Biochemist: This site mixes greasy leucines and prolines with charged side chains and a loop of exposed backbone. How does a binder cover the grease while satisfying the polar groups? The target is a helicase helix-turn-helix domain-containing protein from a Planctomycetaceae bacterium.

Its sequence: MIKREVVILFLSPNQYPNLKSPKYISDSGPQAAPDVPDSLPSGPALKAFPLFGRGLSVERVAGILGRKPSTVYGYLAEYVRHEGVTDPSPWVDRATAAEVQRAAATVGSDRLKPIYEQLGGRIPYEQIRVVVECLRAARRR

The starting 65-residue minibinder: SSSSSYYERYFENAIRYLEKHGMEELKKEAEEAKKSDSYQEQYRALMRIMGDAILRIIEKEEKSQ

Computed backbone of the complex, before any changes:
Amino acid sequence: MIKREVVILFLSPNQYPNLKSPKYISDSGPQAAPDVPDSLPSGPALKAFPLFGRGLSVERVAGILGRKPSTVYGYLAEYVRHEGVTDPSPWVDRATAAEVQRAAATVGSDRLKPIYEQLGGRIPYEQIRVVVECLRAARRR
Amino acid sequence: SSSSSYYERYFENAIRYLEKHGMEELKKEAEEAKKSDSYQEQYRALMRIMGDAILRIIEKEEKSQ
């Protein structure tokens, strides 16, 4: 079993005693505020990105980071959006992804609630969001 | 010019832990990537370096069990 603390040390030193790390993000002035790309990942999500890039499952990433799977799906939605990933299959079962894709084709993908309702509430919003982000990336291509 | 980036603190943390774990080639790569003026180049380097480092630690931990 991989120790959570070792991975967290690499990604976030805040959780261990006597760690002296710069907690302040440098103010880069005009470049930081108005010119920061909309696709920059949030700090918490960035810790998960190297793991998603290696294809680790949501369950494995959640165990490594000590986070709930629902939180990790949020990080994954940021990852697929930031990377432009079009294939959700490393993280969402192929049959589940296909159901979401068909529902989105029927009711649209601008809002998640119509998709959730079309699927009878059987598939959690966090999985629907990941699949929809991949659909949106495919349309931008 | 003097550059600050969104990723600067992440690189500083990564370099500290790469040095602690004796990963000198990855540390050198991180030090060079930190100098880039491109967020995209910094992001790509950080993902590869941290991904490689994390997998080495995971593999080492699994072998010691």

Structural biologist: All structures and binding outcomes here are computed, not measured. Each step edits the current lead, the best binder so far, and is compared with it.

Biochemist: What does p.Tyr7Phe + p.Leu55Gln do?

Structural biologist: Predicted affinity is lower. In the binder's first helix, Phe7 keeps tyrosine's contact with target Leu46, but in its third, Gln55 only grazes target Arg54, which leucine lay against. The binder also shifts, and either edit could be responsible.

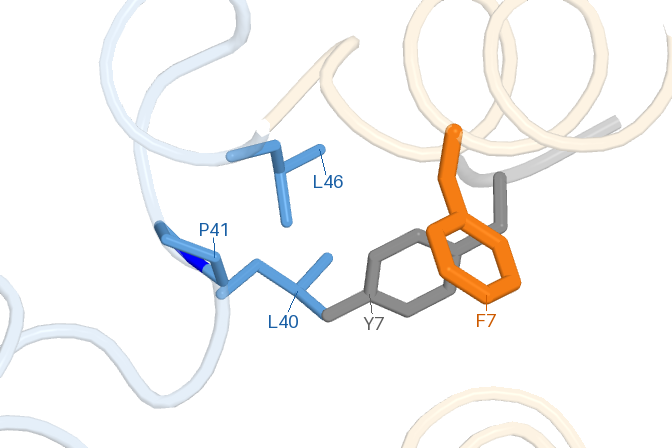
p.Tyr7Phe near target Leu40, Pro41 and Leu46, with the old side chain gray, the new one orange and target residues blue. Each close-up shows one of several predicted models, with close polar atoms joined by dashes; the text follows the consensus of the predictions, so the two can differ.

Biochemist: And p.Tyr10Asn, in the first helix?

Structural biologist: It is predicted to be harmful. Tyrosine rests on target Leu46 and hydrogen-bonds to the target's Gly43 backbone. Asparagine does neither, merely brushing target Leu11, perhaps because it lacks a broad ring.

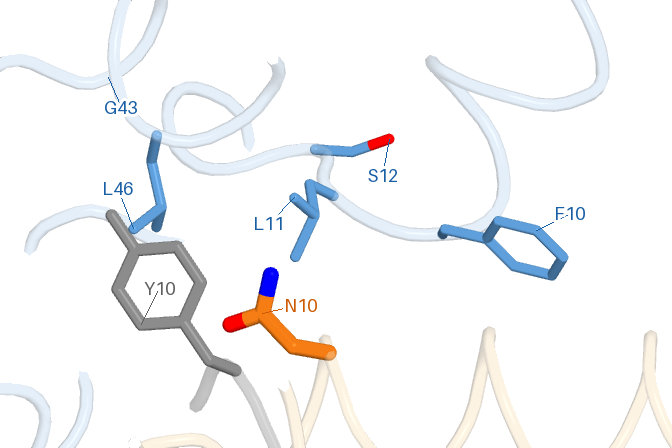
p.Tyr10Asn with target Leu11, Gly43 and Leu46.

Biochemist: What about p.Glu8Arg + p.Ile57Ala?

Structural biologist: Predicted affinity is higher, and this becomes the current lead. Binder position 8, in the first helix, reverses charge with no stable target contact either way. In the third helix, alanine gives up most of isoleucine's contact with target Val6. The binder repositions, but these contacts don't explain the gain.

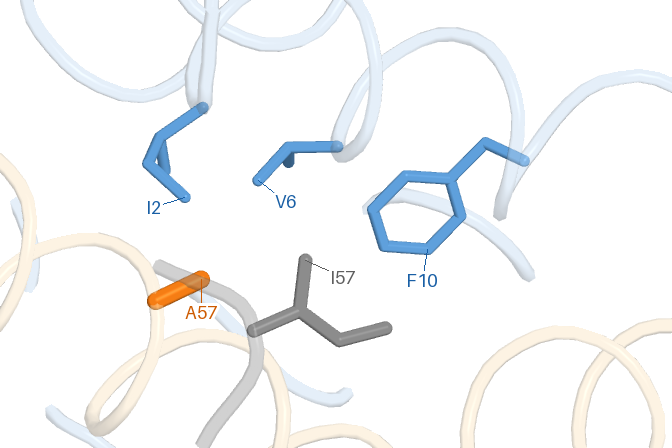
p.Ile57Ala with target Ile2, Val6 and Phe10.

Biochemist: How does p.Tyr6Phe + p.Tyr17Leu fare?

Structural biologist: The pair is predicted to be harmful. In the binder's opening loop, Tyr6 touches target Leu40 and hydrogen-bonds to the target's Pro41 backbone; phenylalanine, lacking the hydroxyl, sits against target Tyr24 instead. First-helix Leu17 keeps target Leu9 and adds Ile8, but binder Tyr10 loses its backbone bond. Poorer anchoring to the target loop may be the cost.

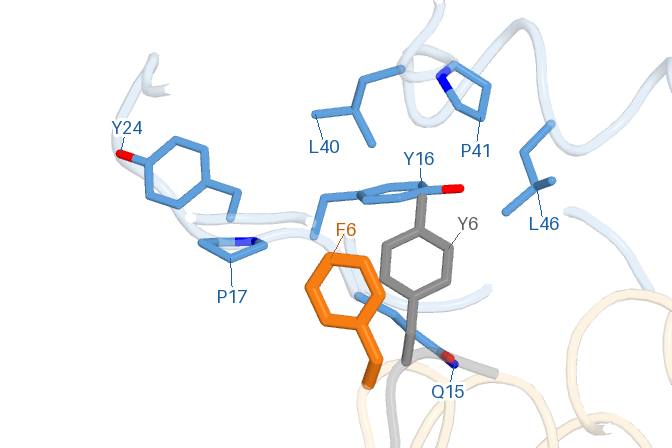
p.Tyr6Phe with target Tyr24, Leu40 and Pro41.

Biochemist: And p.Tyr10Ala?

Structural biologist: Predicted affinity is far lower. Alanine loses the bond to target Gly43 and the packing against target Leu46 and Lys47. The binder shifts, and its Tyr6, Met50 and Ile54 lose contacts too, suggesting that the ring helps seat the wider interface.

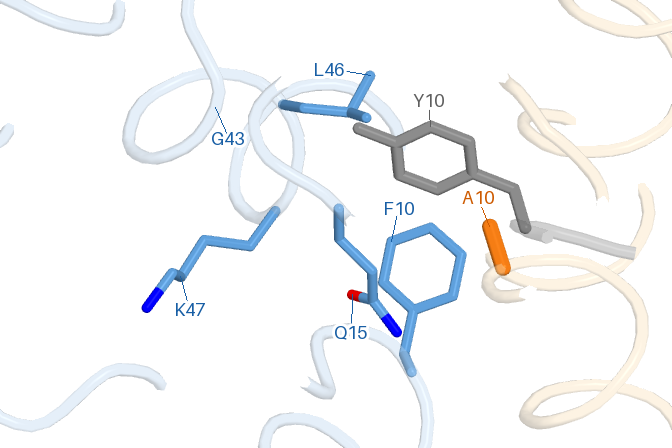
p.Tyr10Ala with target Phe10, Gly43, Leu46 and Lys47.

Biochemist: What comes of p.Arg9His + p.Tyr43Gln?

Structural biologist: This step is predicted to be very harmful. Beforehand, first-helix Arg9 only skims target Ser12 and Asn14, whereas third-helix Tyr43 nestles among target Leu46, Phe49, His82 and Glu83, hydrogen-bonding to that glutamate. Losing the tyrosine is the likelier cause, but the edits come together and the variant cannot be placed reliably.

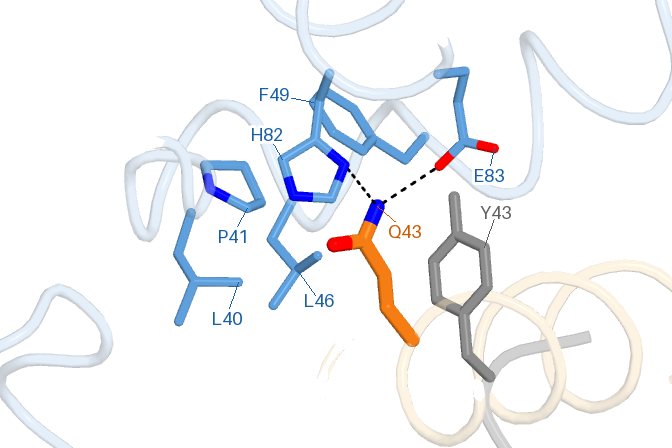
p.Tyr43Gln with target Leu46, Phe49, His82 and Glu83.

Biochemist: And p.Tyr10His + p.Arg44Asp + p.Arg48Glu?

Structural biologist: Predicted affinity is much lower. Binder His10 keeps target Leu46 but loses target Gly43 and Lys47. In the third helix, Asp44 forfeits arginine's salt bridge to target Glu83, while Glu48 preserves a backbone hydrogen bond to target Arg54. Offering acid to an acid plausibly hurts, though this step cannot isolate that.

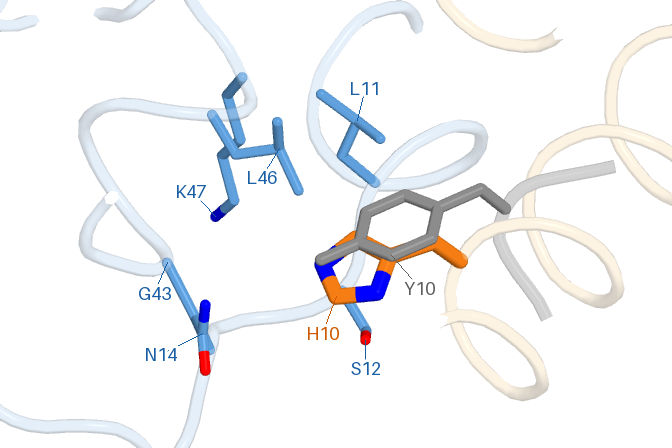
p.Tyr10His with target Gly43, Leu46 and Lys47.

Biochemist: What about p.Tyr6Lys + p.Ile58Val + p.Lys60Arg?

Structural biologist: Together they are predicted to be helpful, and all carry forward. Binder Lys6 keeps target Leu40 without tyrosine's backbone bond. In the third helix, Val58 settles against target Ile64, which isoleucine only grazed, and position 60 has no lasting contact before or after. As the binder shifts, its Leu55 gains target Leu51, while its Tyr7, Tyr10 and Met50 give up contacts. A snugger third helix may outweigh those losses.

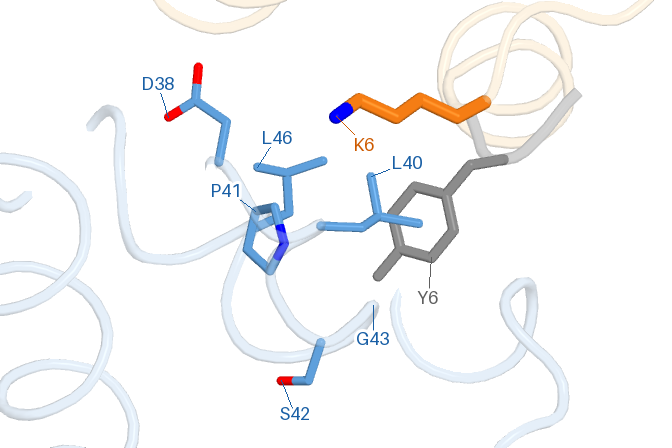
p.Tyr6Lys with target Asp38, Leu40 and Pro41.

Biochemist: What does p.Tyr10Asn do in this background?

Structural biologist: It lowers predicted affinity. Binder Tyr10 now lies against target Leu40 and Leu46 and bonds to the target's Pro41 backbone. Asparagine scarcely reaches that Leu46, again suggesting too little packing surface.

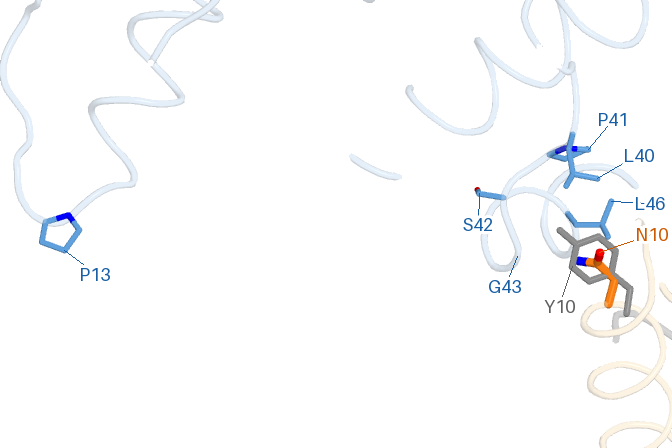
p.Tyr10Asn with target Leu40, Pro41 and Leu46.

Biochemist: And p.Asn13Tyr + p.Ala14Leu + p.Val58Ile?

Structural biologist: The combination is predicted to be harmful. In the first helix, Tyr13 newly reaches target Gln15, while position 14 still has no steady partner. Binder Ile58 keeps target Ile64 and adds Ile2. Other contacts appear too, but binder Leu55 leaves target Leu51, so the added bulk may disturb the fit.

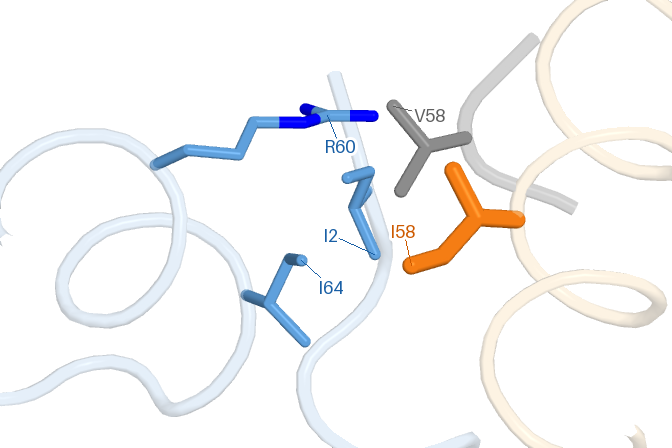
p.Val58Ile with target Ile2, Arg60 and Ile64.

Biochemist: How about p.His21Asn?

Structural biologist: Predicted affinity is lower. Neither side chain at this first-helix position holds a target contact. The binder moves, but the contacts offer no explanation.

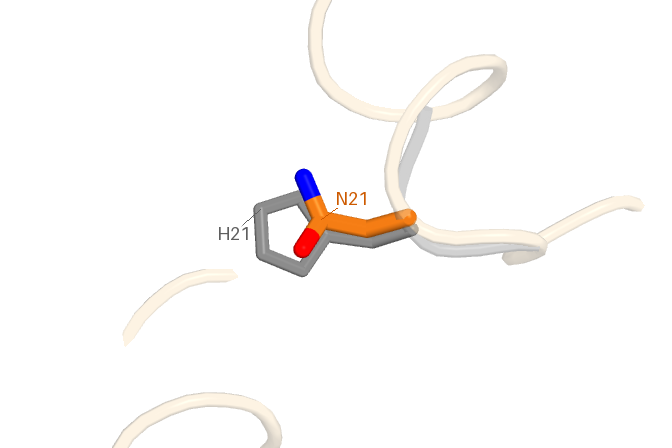
p.His21Asn, with the old binder overlaid on the new pose and no target residue close enough to draw.

Biochemist: And p.Lys6His + p.Asp52Glu?

Structural biologist: They are predicted to be very harmful. Binder His6 still touches target Leu40, and third-helix Glu52 keeps aspartate's salt bridge to target Arg54 while also leaning on it. Binder Leu55 joins that arginine, but binder Arg48 loses its backbone hydrogen bond to it. The longer acid may upset the geometry, though histidine could contribute.

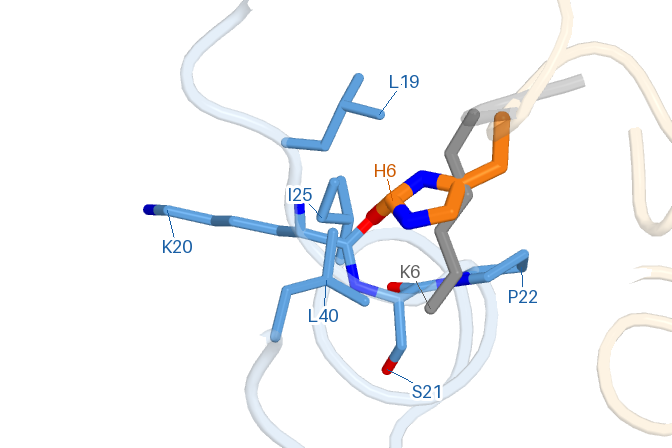
p.Lys6His with target Leu19, Pro22 and Leu40, the old binder overlaid on the new pose.

Biochemist: What does p.Asn13Glu do?

Structural biologist: Predicted affinity is higher, so the edit joins the current lead. Asparagine has no stable contact, and glutamate just brushes target Gly43 in a shifted pose. Attraction to nearby target Lys47 is conceivable, but no salt bridge appears.

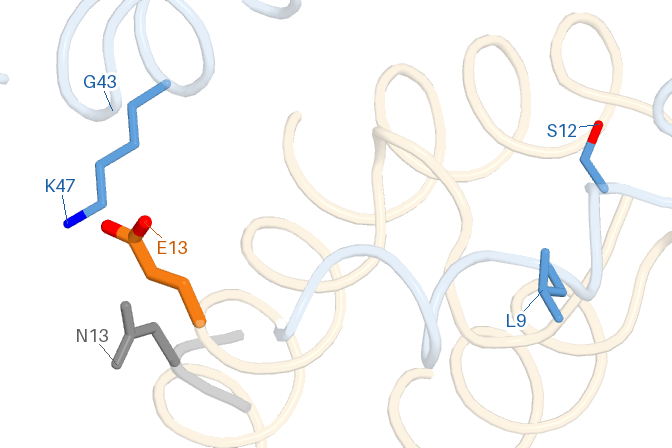
p.Asn13Glu with target Gly43 and Lys47.

Biochemist: And p.Tyr43Ser + p.Met47Val + p.Gly51Glu, all in the third helix?

Structural biologist: Predicted affinity is far lower. In the current lead, Tyr43 engages target His82 and Glu83, Met47 covers target Leu46, Phe49 and Pro50, and Gly51 grazes target Pro50 and Arg54. No dependable arrangement emerges for the variant. Smaller side chains could strip away packing, and glutamate could crowd glycine's space.

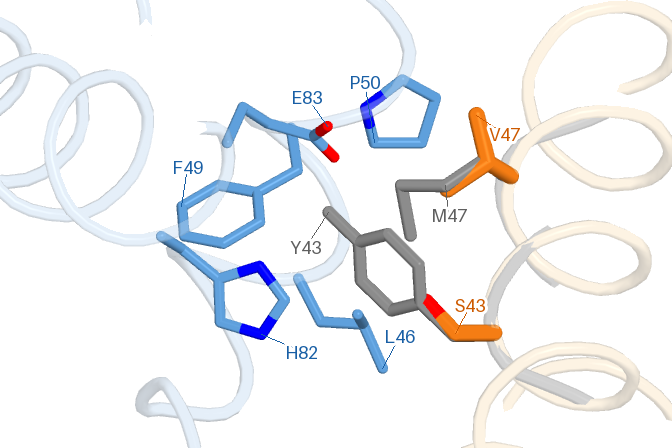
p.Tyr43Ser + p.Met47Val, overlaid on the earlier pose, with target Leu46, Phe49, Pro50, His82 and Glu83.

Biochemist: What about p.Tyr10His alone?

Structural biologist: It is predicted to be harmless, with no clear gain, so tyrosine stays. Despite a shift, histidine reproduces the packing against target Leu40, Pro41 and Leu46 and the bond to that proline's backbone. A hydrogen-bonding ring seems sufficient. That casts suspicion on the arginine edits that accompanied histidine earlier, although the background differs.

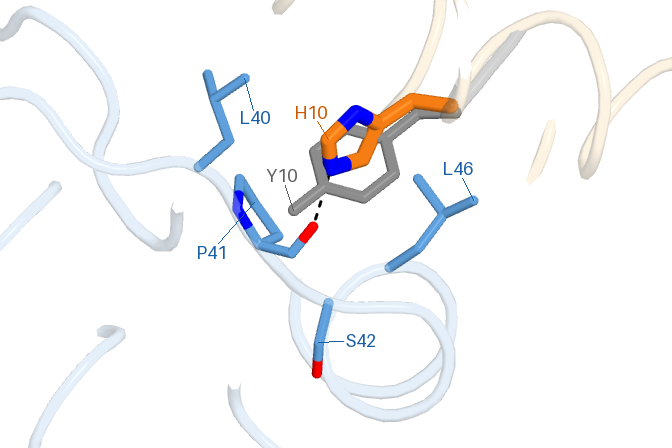
p.Tyr10His with target Leu40, Pro41 and Leu46, the old binder overlaid on the new pose.

Biochemist: And p.Lys6Tyr + p.Arg8Gln + p.Ser38Asp?

Structural biologist: This step is predicted to be harmful. Binder Tyr6 keeps target Leu40, adds Leu19 and bonds to the target's Pro41 backbone, while binder Tyr10 loses its hold on that proline. The tyrosines may compete. Binder position 8 and loop position 38 remain without stable contacts, but their charge changes could matter.

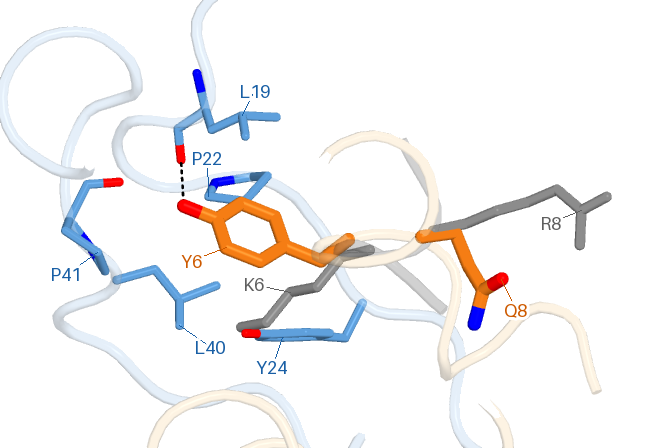
p.Lys6Tyr + p.Arg8Gln with target Leu19, Leu40 and Pro41, the old binder overlaid on the new pose.

Biochemist: How does p.Ser1Gln fare?

Structural biologist: Predicted affinity is essentially unchanged, and the current lead stands. The pose shifts, but neither residue at the tip of the opening loop engages the target steadily.

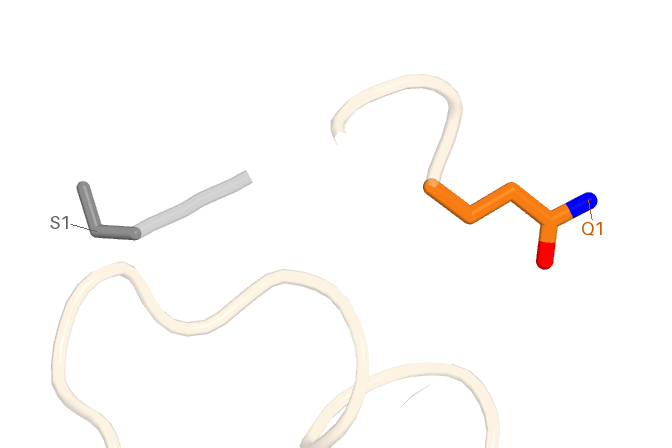
p.Ser1Gln, with the old binder overlaid on the new pose and no target residue close enough to draw.

Biochemist: Which design is best overall?

Structural biologist: The one carrying p.Tyr6Lys + p.Glu8Arg + p.Asn13Glu + p.Ile57Ala + p.Ile58Val + p.Lys60Arg. Its predicted affinity is far higher than the starting design's, and its interface is confidently modelled.

Its sequence: SSSSSKYRRYFEEAIRYLEKHGMEELKKEAEEAKKSDSYQEQYRALMRIMGDAILRAVEREEKSQ

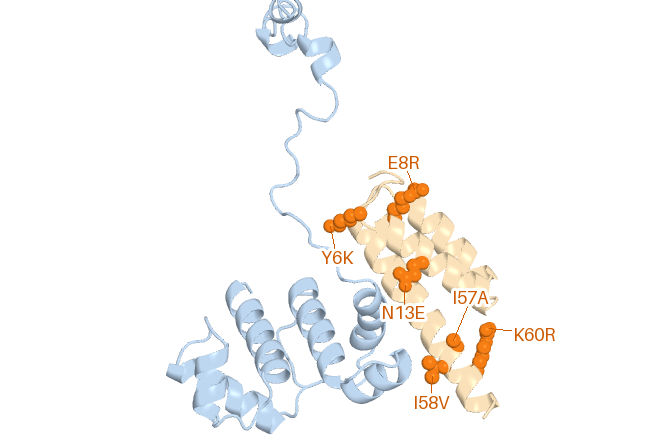
The whole final complex, target pale blue and binder pale orange, with side chains that differ from the start as orange spheres.

Biochemist: So what does this target want from a binder?

Structural biologist: The predictions favor a hydrogen-bonding ring, tyrosine or histidine, at binder position 10, against target Leu40, Pro41 and Leu46. Binder Lys6 and Tyr7 also cover that Leu40, and glutamate is preferred to asparagine at binder position 13.

Along the third helix, the favored design sets Tyr43 against target His82 and Glu83, and Met47 over target Leu46, Phe49 and Pro50. Its nonpolar Ile54 and Leu55 meet target Leu51, and its Val58 meets target Ile64. Salt bridges join binder Arg44, Asp52 and Glu62 to target Glu83, Arg54 and Arg60, respectively.

The predictions argue against alanine or asparagine at binder position 10, and asparagine at 21. Less certainly, since those edits come in groups, they discourage shrinking binder Tyr43 or Met47, reversing the charge of its Arg44, lengthening its Asp52, or replacing its Lys6 with a ring.